# Designing a nanobody against a Clostridium DUF3006 domain-containing protein

Target sequence: MMQGVIDRIEENYAVIELEKGTMINLNLSIIPPEAREGDVIIIDENNNITIDKVETENRKKLIEELIKDLWEE

Starting nanobody, numbered sequentially rather than by an antibody scheme: QVQLQESGGGSVQAGGSLTLSCAASGYISSSSVMGWFRQAPGKENEGVAAISYSGDLITYADSVKGRFTISRDNAKDTVYLRMNSLKPEDTAIYYCASKSRRFGSPEVYLYWGQGTQVTVSS

Backbone model:
């Protein structure tokens, strides 16, 4: 089981960022049609893909923190 | 590696408008936030505006709300700052910035450009 985030959706594939910065491409035919850029997904050993709504919301909160502190370190 | 190049700065009379552009080269992740901060002579850096990769999250400094609009075009990896109703106190060097966190990591990466001068005369 792997987790990743949909980084962008192209015409025929989605670019997925896995842990440690690894990028893979997945065919759009295996991705849930409701999935959007920024969704966190779970990829099981049979390549079944589901949206992880809890981690998607957690990631959203992390981005909200990044956006608040853009000029501060 | 990400490189950021600002353009569109210049001199304008108070009440005027300018649009700044920031072109990014290199890979820009959907985990990134891009935006603008500025530094006026003798002052500390002030965050101006920021936008998430999706465009769903946008923030502005109170001093620019209603006058400035941030937007992005992900096909060009470019962020824009449309500045209307400019005031002399908007005079500053404006820096484009990018901030991101890799998935599954607490590490934050921060990049910024060399800046573009905006001068507003009364």
């Amino acid at each position: 089981m792997m987790q990743g985030v949909i980084d962008r959706i192209e015409e025929n594939y989605a670019v997925i960022e896995l842990e440690k910065g690894t990028m893979i491409n997945l065919n759009l035919s295996i991705i849930p049609p409701e999935a959007r850029e920024g969704d966190v997904i779970i990829i099981d050993e049979n390549n079944n893909i589901t949206i992880d709504k809890v981690e998607t919301e957690n990631r959203k909160k992390l981005i909200e923190e990044l956006i608040k502190d853009l000029w501060e370190e | 590696q990400v490189q950021l190049q600002e353009s569109g700065g210049g001199s304008v009379q108070a009440g005027g408008s300018l649009t700044l552009s920031c072109a990014a080269s290199g890979y820009i992740s959907s985990s990134s936030v891009m935006g603008w901060f500025r530094q006026a002579p003798g002052k500390e850096n002030e965050g101006v505006a920021a936008i998430s990769y999706s465009g769903d999250l946008i923030t502005y400094a109170d001093s620019v709300k209603g006058r400035f609009t941030i937007s992005r075009d992900n096909a060009k990896d470019t962020v824009y700052l449309r500045m209307n109703s400019l005031k002399p106190e908007d005079t500053a060097i404006y820096y484009c910035a990018s901030k991101s966190r890799r998935f599954g990591s607490p590490e934050v990466y921060l990049y910024w450009g060399q800046g573009t001068q905006v001068t507003v005369s009364s």

All structures and binding changes here were predicted by computer, not measured in the lab.

## Ser31→Lys

Ser31 in the binder's CDR1 hydrogen-bonded to target Arg59. With lysine there, predicted binding was weaker than that of the starting design, which remained the baseline. The mutant could not be placed reliably on the target, so its contacts are unknown. A long positive side chain beside an arginine may simply have been a poor match.

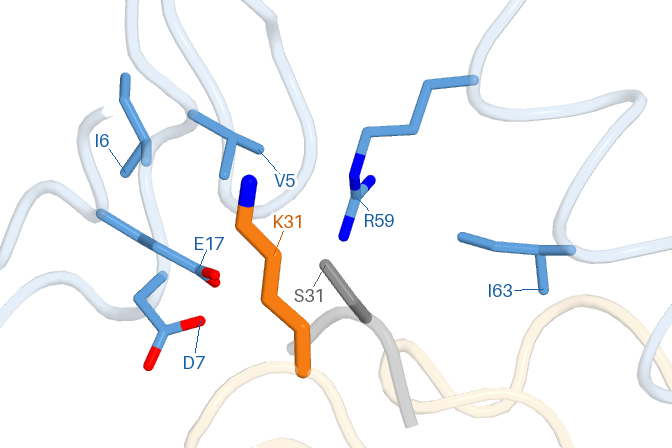
Ser31→Lys laid onto the starting pose near target Asp7, Glu17 and Arg59, with the old side chain gray, the new one orange and target residues blue. Dashes in these pictures mark polar contacts in a single prediction; the discussion ignores those that don't recur across predictions.

## Ser29→Arg + Arg101→Tyr

CDR1 Ser29 hydrogen-bonded to target Glu17, and CDR3 Arg101 rested against target Leu62. With both swaps, the target was predicted to find the binder a tighter partner, and this became the baseline.

Arg29 formed a salt bridge with Glu17, while Tyr101 covered target Leu62 and Leu66. Binder Tyr27 and Ile28 also reached target Arg8, though Ser31 lost its hydrogen bond. Both swaps made chemical sense, but this mutant could not apportion the credit.

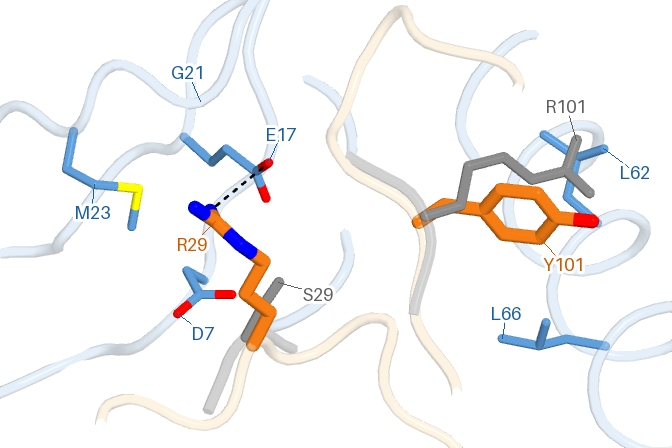
Ser29→Arg + Arg101→Tyr with target Asp7, Glu17, Leu62 and Leu66.

## Ser30→Gln

CDR1 Ser30 hydrogen-bonded to target Asp7 and Arg59. Predicted affinity with glutamine was essentially unaltered, so serine stayed. Gln30 kept the backbone bond to Asp7 and the bond to Arg59, and touched target Glu37, but lost the side-chain bond to Asp7. The gains and losses may have cancelled.

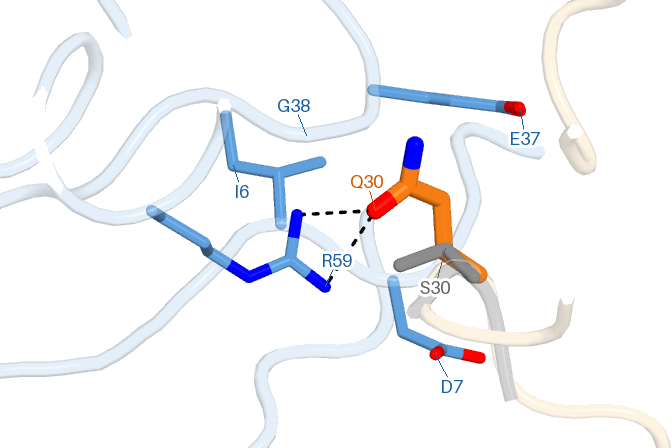
Ser30→Gln with target Asp7, Glu37 and Arg59.

## Arg102→Trp

CDR3 Arg102 only grazed target Glu17, Lys20 and Gly21. The tryptophan mutant's computed binding was on par with the baseline's, and it was not kept. Trp102 lay against Glu17 and Gly21, while binder Arg29 stopped packing against Glu17, suggesting that one contact had merely replaced another.

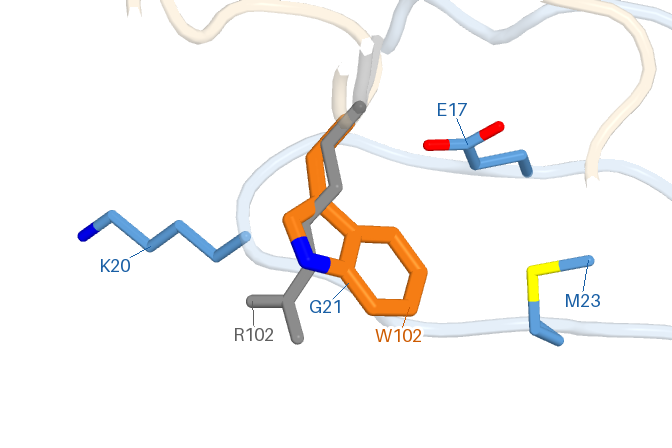
Arg102→Trp with target Glu17, Lys20 and Gly21.

## Ser30→Asn

This swap again replaced the CDR1 serine bonded to target Asp7 and Arg59. The model made the mutant a tighter partner, and it became the baseline.

Asn30 kept the Arg59 bond and its own backbone bond to Asp7, and added hydrogen bonds to the target backbone at Ile6 and Asp7. Binder Val33 also reached target Leu70. One methylene shorter than glutamine, asparagine probably held its amide at the right distance from the target's strand.

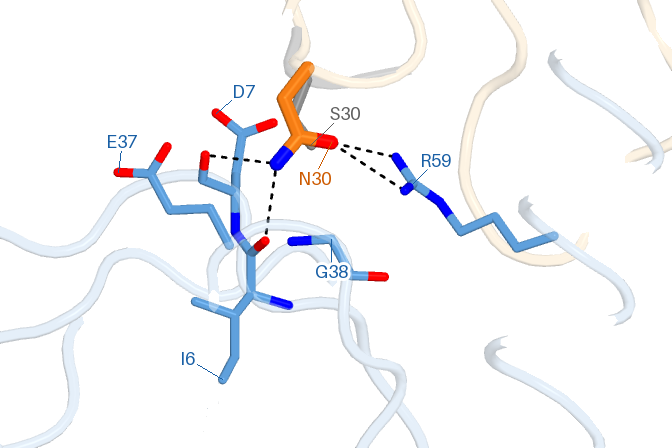
Ser30→Asn with target Ile6, Asp7 and Arg59.

## Leu57→Ile + Arg102→Tyr

CDR2 Leu57 leaned on target Glu64, and CDR3 Arg102 brushed target Glu17 and Gly21. Predicted affinity for the pair was compromised, and both were dropped. Ile57 added contact with target Ile67, and Tyr102 stayed peripheral. Binder Val33 lost target Leu70 and binder Phe103 lost target Leu18, but neither swap could be blamed individually.

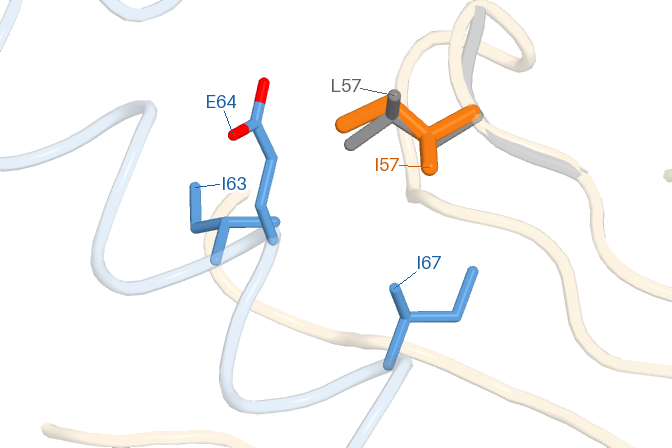
Leu57→Ile with target Ile63, Glu64 and Ile67.

## Asn30→His + Arg102→His

Binder Asn30 bonded to the target's Ile6 and Asp7 backbone and to Arg59, while binder Arg102 made only glancing contact. The double mutant's modelled binding was weaker than the baseline's, so it was set aside.

His30 touched target Asp7, Glu37 and Gly38 but retained only its backbone hydrogen bond to Asp7. His102 hardly reached the target. The missing asparagine bonds were a plausible cause, though the pairing left that unproven.

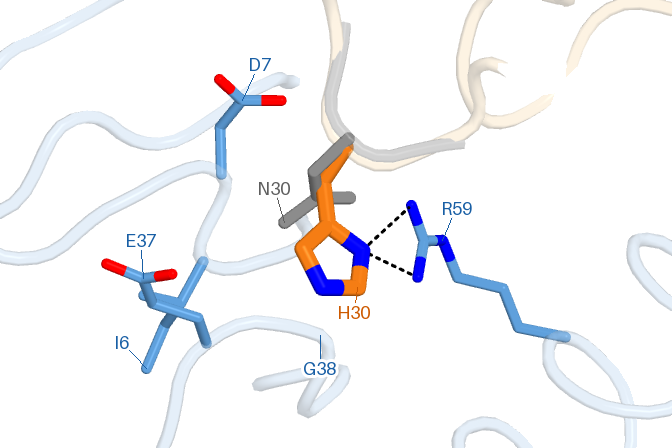
Asn30→His with target Ile6, Asp7, Glu37, Gly38 and Arg59.

## Lys99→Tyr

CDR3 Lys99 lay across Leu66 and Leu70 on the target's helix. With tyrosine, the binder was predicted to be a looser partner, and lysine stayed. Tyr99 touched the same leucines, so packing did not explain the drop. Removing a positive charge near the target's acidic Asp69 and Glu73 may have mattered.

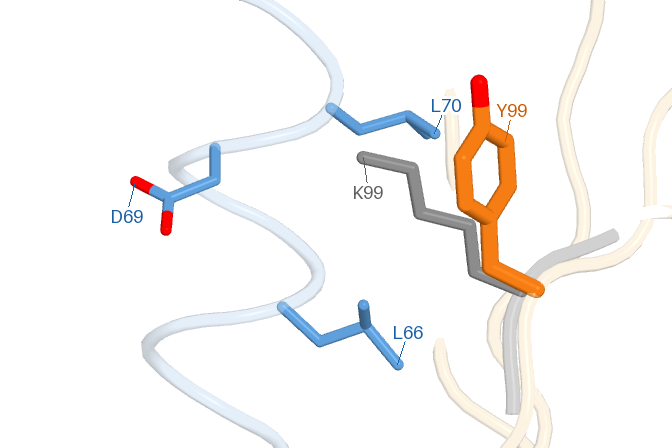
Lys99→Tyr with target Leu66, Asp69 and Leu70.

## Tyr109→Ser

CDR3 Tyr109 had no consistent contact with the target. Predicted affinity with serine was about the same, and the baseline stood. Ser109 made no lasting contact either, which probably explained why shrinking the side chain mattered so little.

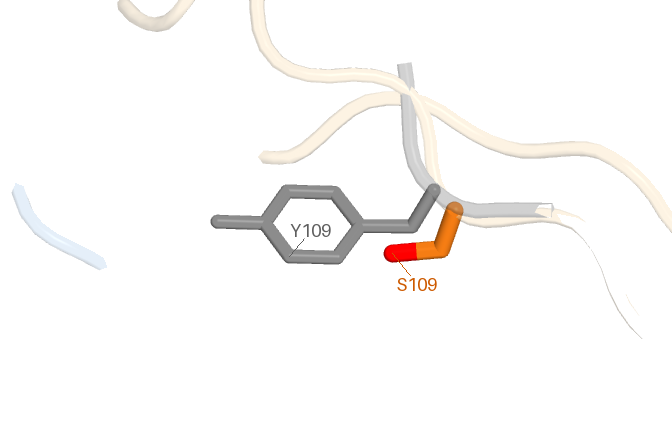
Tyr109→Ser, with no target residue close enough to be drawn.

## Arg29→Ser

This reversion removed the CDR1 arginine that packed against target Glu17 and formed a salt bridge with it. Computed binding was far weaker than the baseline's, so arginine stayed.

Ser29 only skimmed target Asp7 and Glu17, and binder Val33 lost target Leu70. Arginine clearly suited this design better than serine, though the cause could have been its charge, its packing or its effect on loop shape.

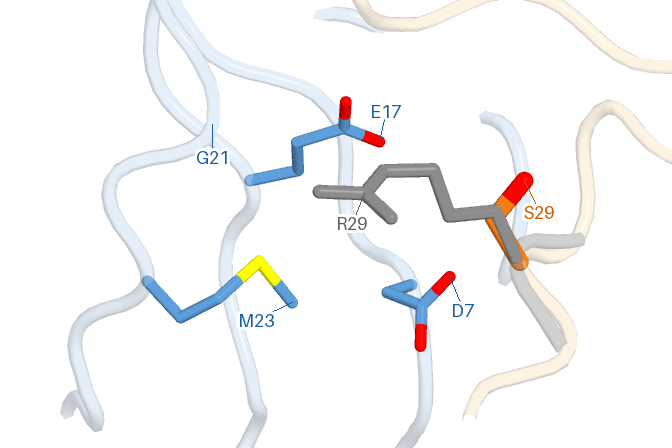
Arg29→Ser with target Asp7, Glu17 and Met23.

## Arg29→Pro

The same binder arginine, paired with target Glu17, was next replaced by proline. The target was predicted to find this an essentially unchanged partner, and the swap was not adopted.

Pro29 also scarcely touched Asp7 and Glu17, so the salt bridge was not indispensable. Binder Ser31 gained contact with target Ile63, and binder Lys99 formed a salt bridge with target Glu73. Those gains, or a stiffer CDR1, may have compensated in a way serine could not.

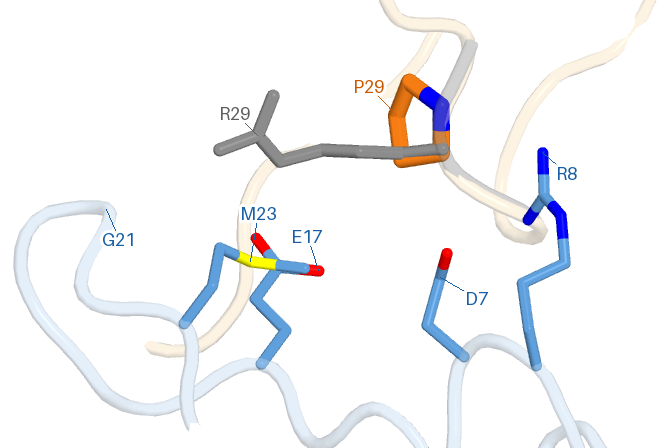
Arg29→Pro with target Asp7, Arg8 and Glu17.

## Ser100→Arg

CDR3 Ser100 sat at the edge of target Leu66. Predicted affinity with arginine was compromised, and serine was retained.

Arg100 made a salt bridge with target Glu17, and some new hydrogen bonds appeared elsewhere. However, CDR1 loosened: Tyr27 lost its bond to target Asp7, Arg29 its packing on Glu17, and Asn30 its bond to target Ile6. The larger side chain may have disturbed a well-fitted neighboring loop.

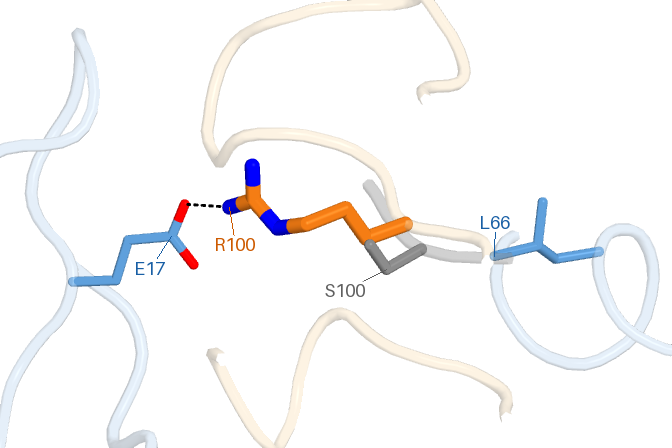
Ser100→Arg with target Glu17 and Leu66.

## Lys99→Leu

Here leucine replaced the CDR3 lysine lying on target Leu66 and Leu70. Modelled binding was weaker than the baseline's, and the swap was discarded. Leu99 kept both contacts and also touched target Asp69. With both tyrosine and leucine falling short, lysine's charge or flexibility seemed to count for more than added hydrophobicity.

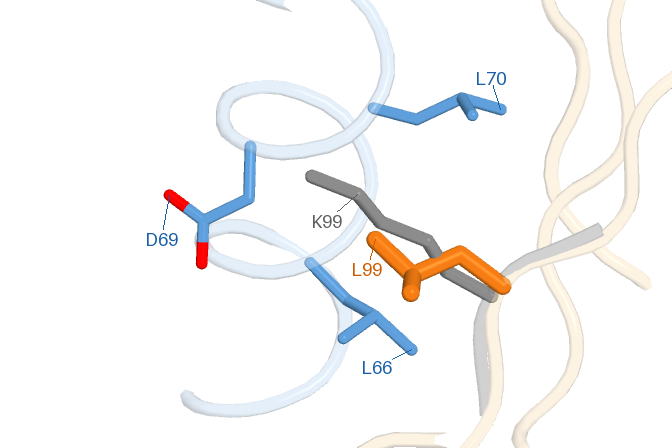
Lys99→Leu with target Leu66, Asp69 and Leu70.

## Tyr101→Arg

CDR3 Tyr101 covered target Leu62 and Leu66. Restoring arginine gave an about equally tight partner in the prediction, and tyrosine stayed. Arg101 only grazed those leucines and target Glu17, so the ring's packing apparently added little. Together with the serine reversion, this pointed to Ser29→Arg as the main source of the earlier pair's gain.

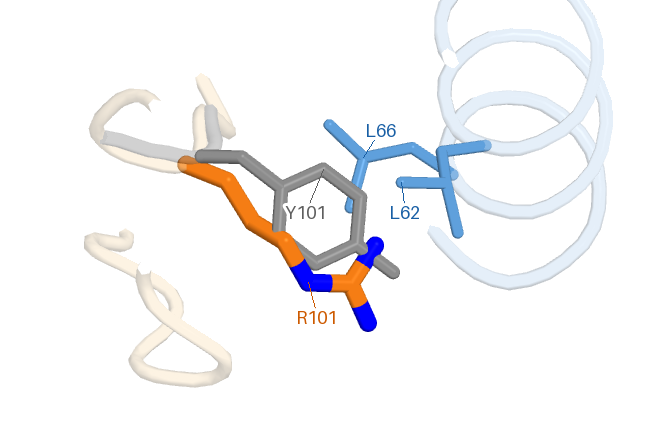
Tyr101→Arg with target Leu62 and Leu66.

## Tyr27→Lys + Ser100→Tyr

CDR1 Tyr27 hydrogen-bonded to target Asp7 and Arg8 and packed against both and Met23. CDR3 Ser100 brushed target Leu66. Predicted affinity was compromised, and neither swap was kept.

Lys27 lost the hydrogen bonds and placed its positive charge beside Arg8, while Tyr100 still hardly touched Leu66. Lost bonds and charge repulsion were likely contributors, but the extra bulk at binder position 100 could not be ruled out.

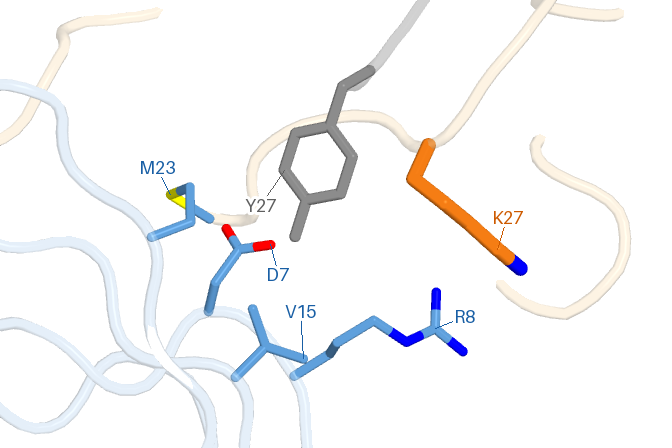
Tyr27→Lys with target Asp7, Arg8 and Met23.

## Thr59→Ile

The binder's Thr59, in CDR2, packed against target Ile67 and Trp71 and hydrogen-bonded to the tryptophan. The isoleucine mutant's predicted binding was stronger than the baseline's, and it was carried forward.

Ile59 gave up the hydrogen bond but kept both packing partners. Binder Leu57 also reached Ile67, Lys99 reached target Glu73, and framework Asp77 formed a salt bridge with target Arg8. Isoleucine is branched like threonine but entirely nonpolar, which probably suited this greasy face of the helix.

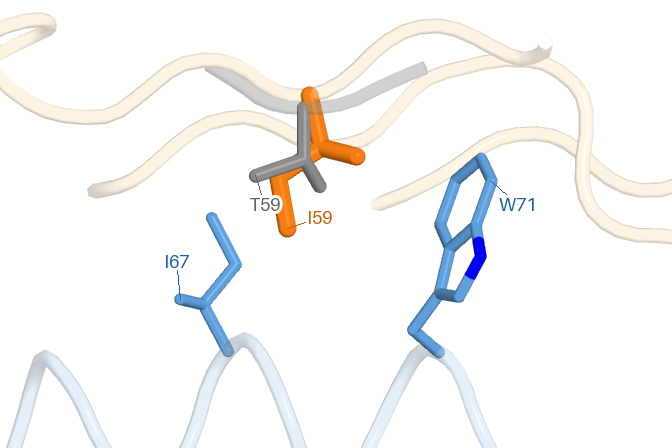
Thr59→Ile with target Ile67 and Trp71.

## The final design

The best design carried Ser29→Arg + Ser30→Asn + Thr59→Ile + Arg101→Tyr. Its predicted binding was far better than the starting nanobody's, although the modelled interface was only moderately confident.

Final sequence: QVQLQESGGGSVQAGGSLTLSCAASGYIRNSSVMGWFRQAPGKENEGVAAISYSGDLIIYADSVKGRFTISRDNAKDTVYLRMNSLKPEDTAIYYCASKSYRFGSPEVYLYWGQGTQVTVSS

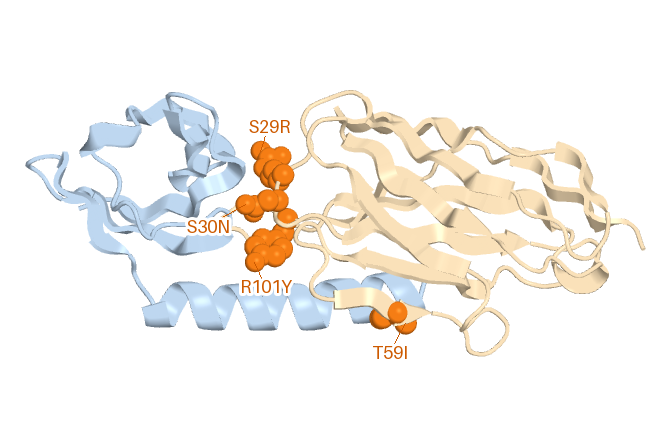
The final complex, with the target pale blue, the binder pale orange and the side chains that differ from the start as orange spheres.

## What this target wants from a binder

Along the target's strands, the predictions favored precise polar contacts from CDR1. Asn30 suited the Ile6 and Asp7 backbone and Arg59 better than serine or glutamine did. Arg29 paired with target Glu17, with proline a comparable alternative. Binder Tyr27 on target Asp7 and Met23 looked worth keeping. CDR3 Phe103 covered the target's Gln3 to Val5, Glu17, Glu19 and Val40, but was never varied.

On the target's helix, they favored nonpolar packing against Leu66, Ile67, Leu70 and Trp71, supplied by binder Ile59 and the unchanged Val33, Ala50 and Leu57. Position 99 preferred lysine, which in the final model formed salt bridges with target Asp69 and Glu73. Binder positions 101, 102 and 109 tolerated the single swaps tried.

The predictions argued against serine at binder position 29, lysine at 31, tyrosine or leucine at 99, and arginine at 100. Lysine at 27 and histidine at 30 were also suspect, though each was tried only in a pair. Overall, a new contact was not enough: the favored side chains fitted their patch while preserving the CDR1 hydrogen bonds to the target's strand.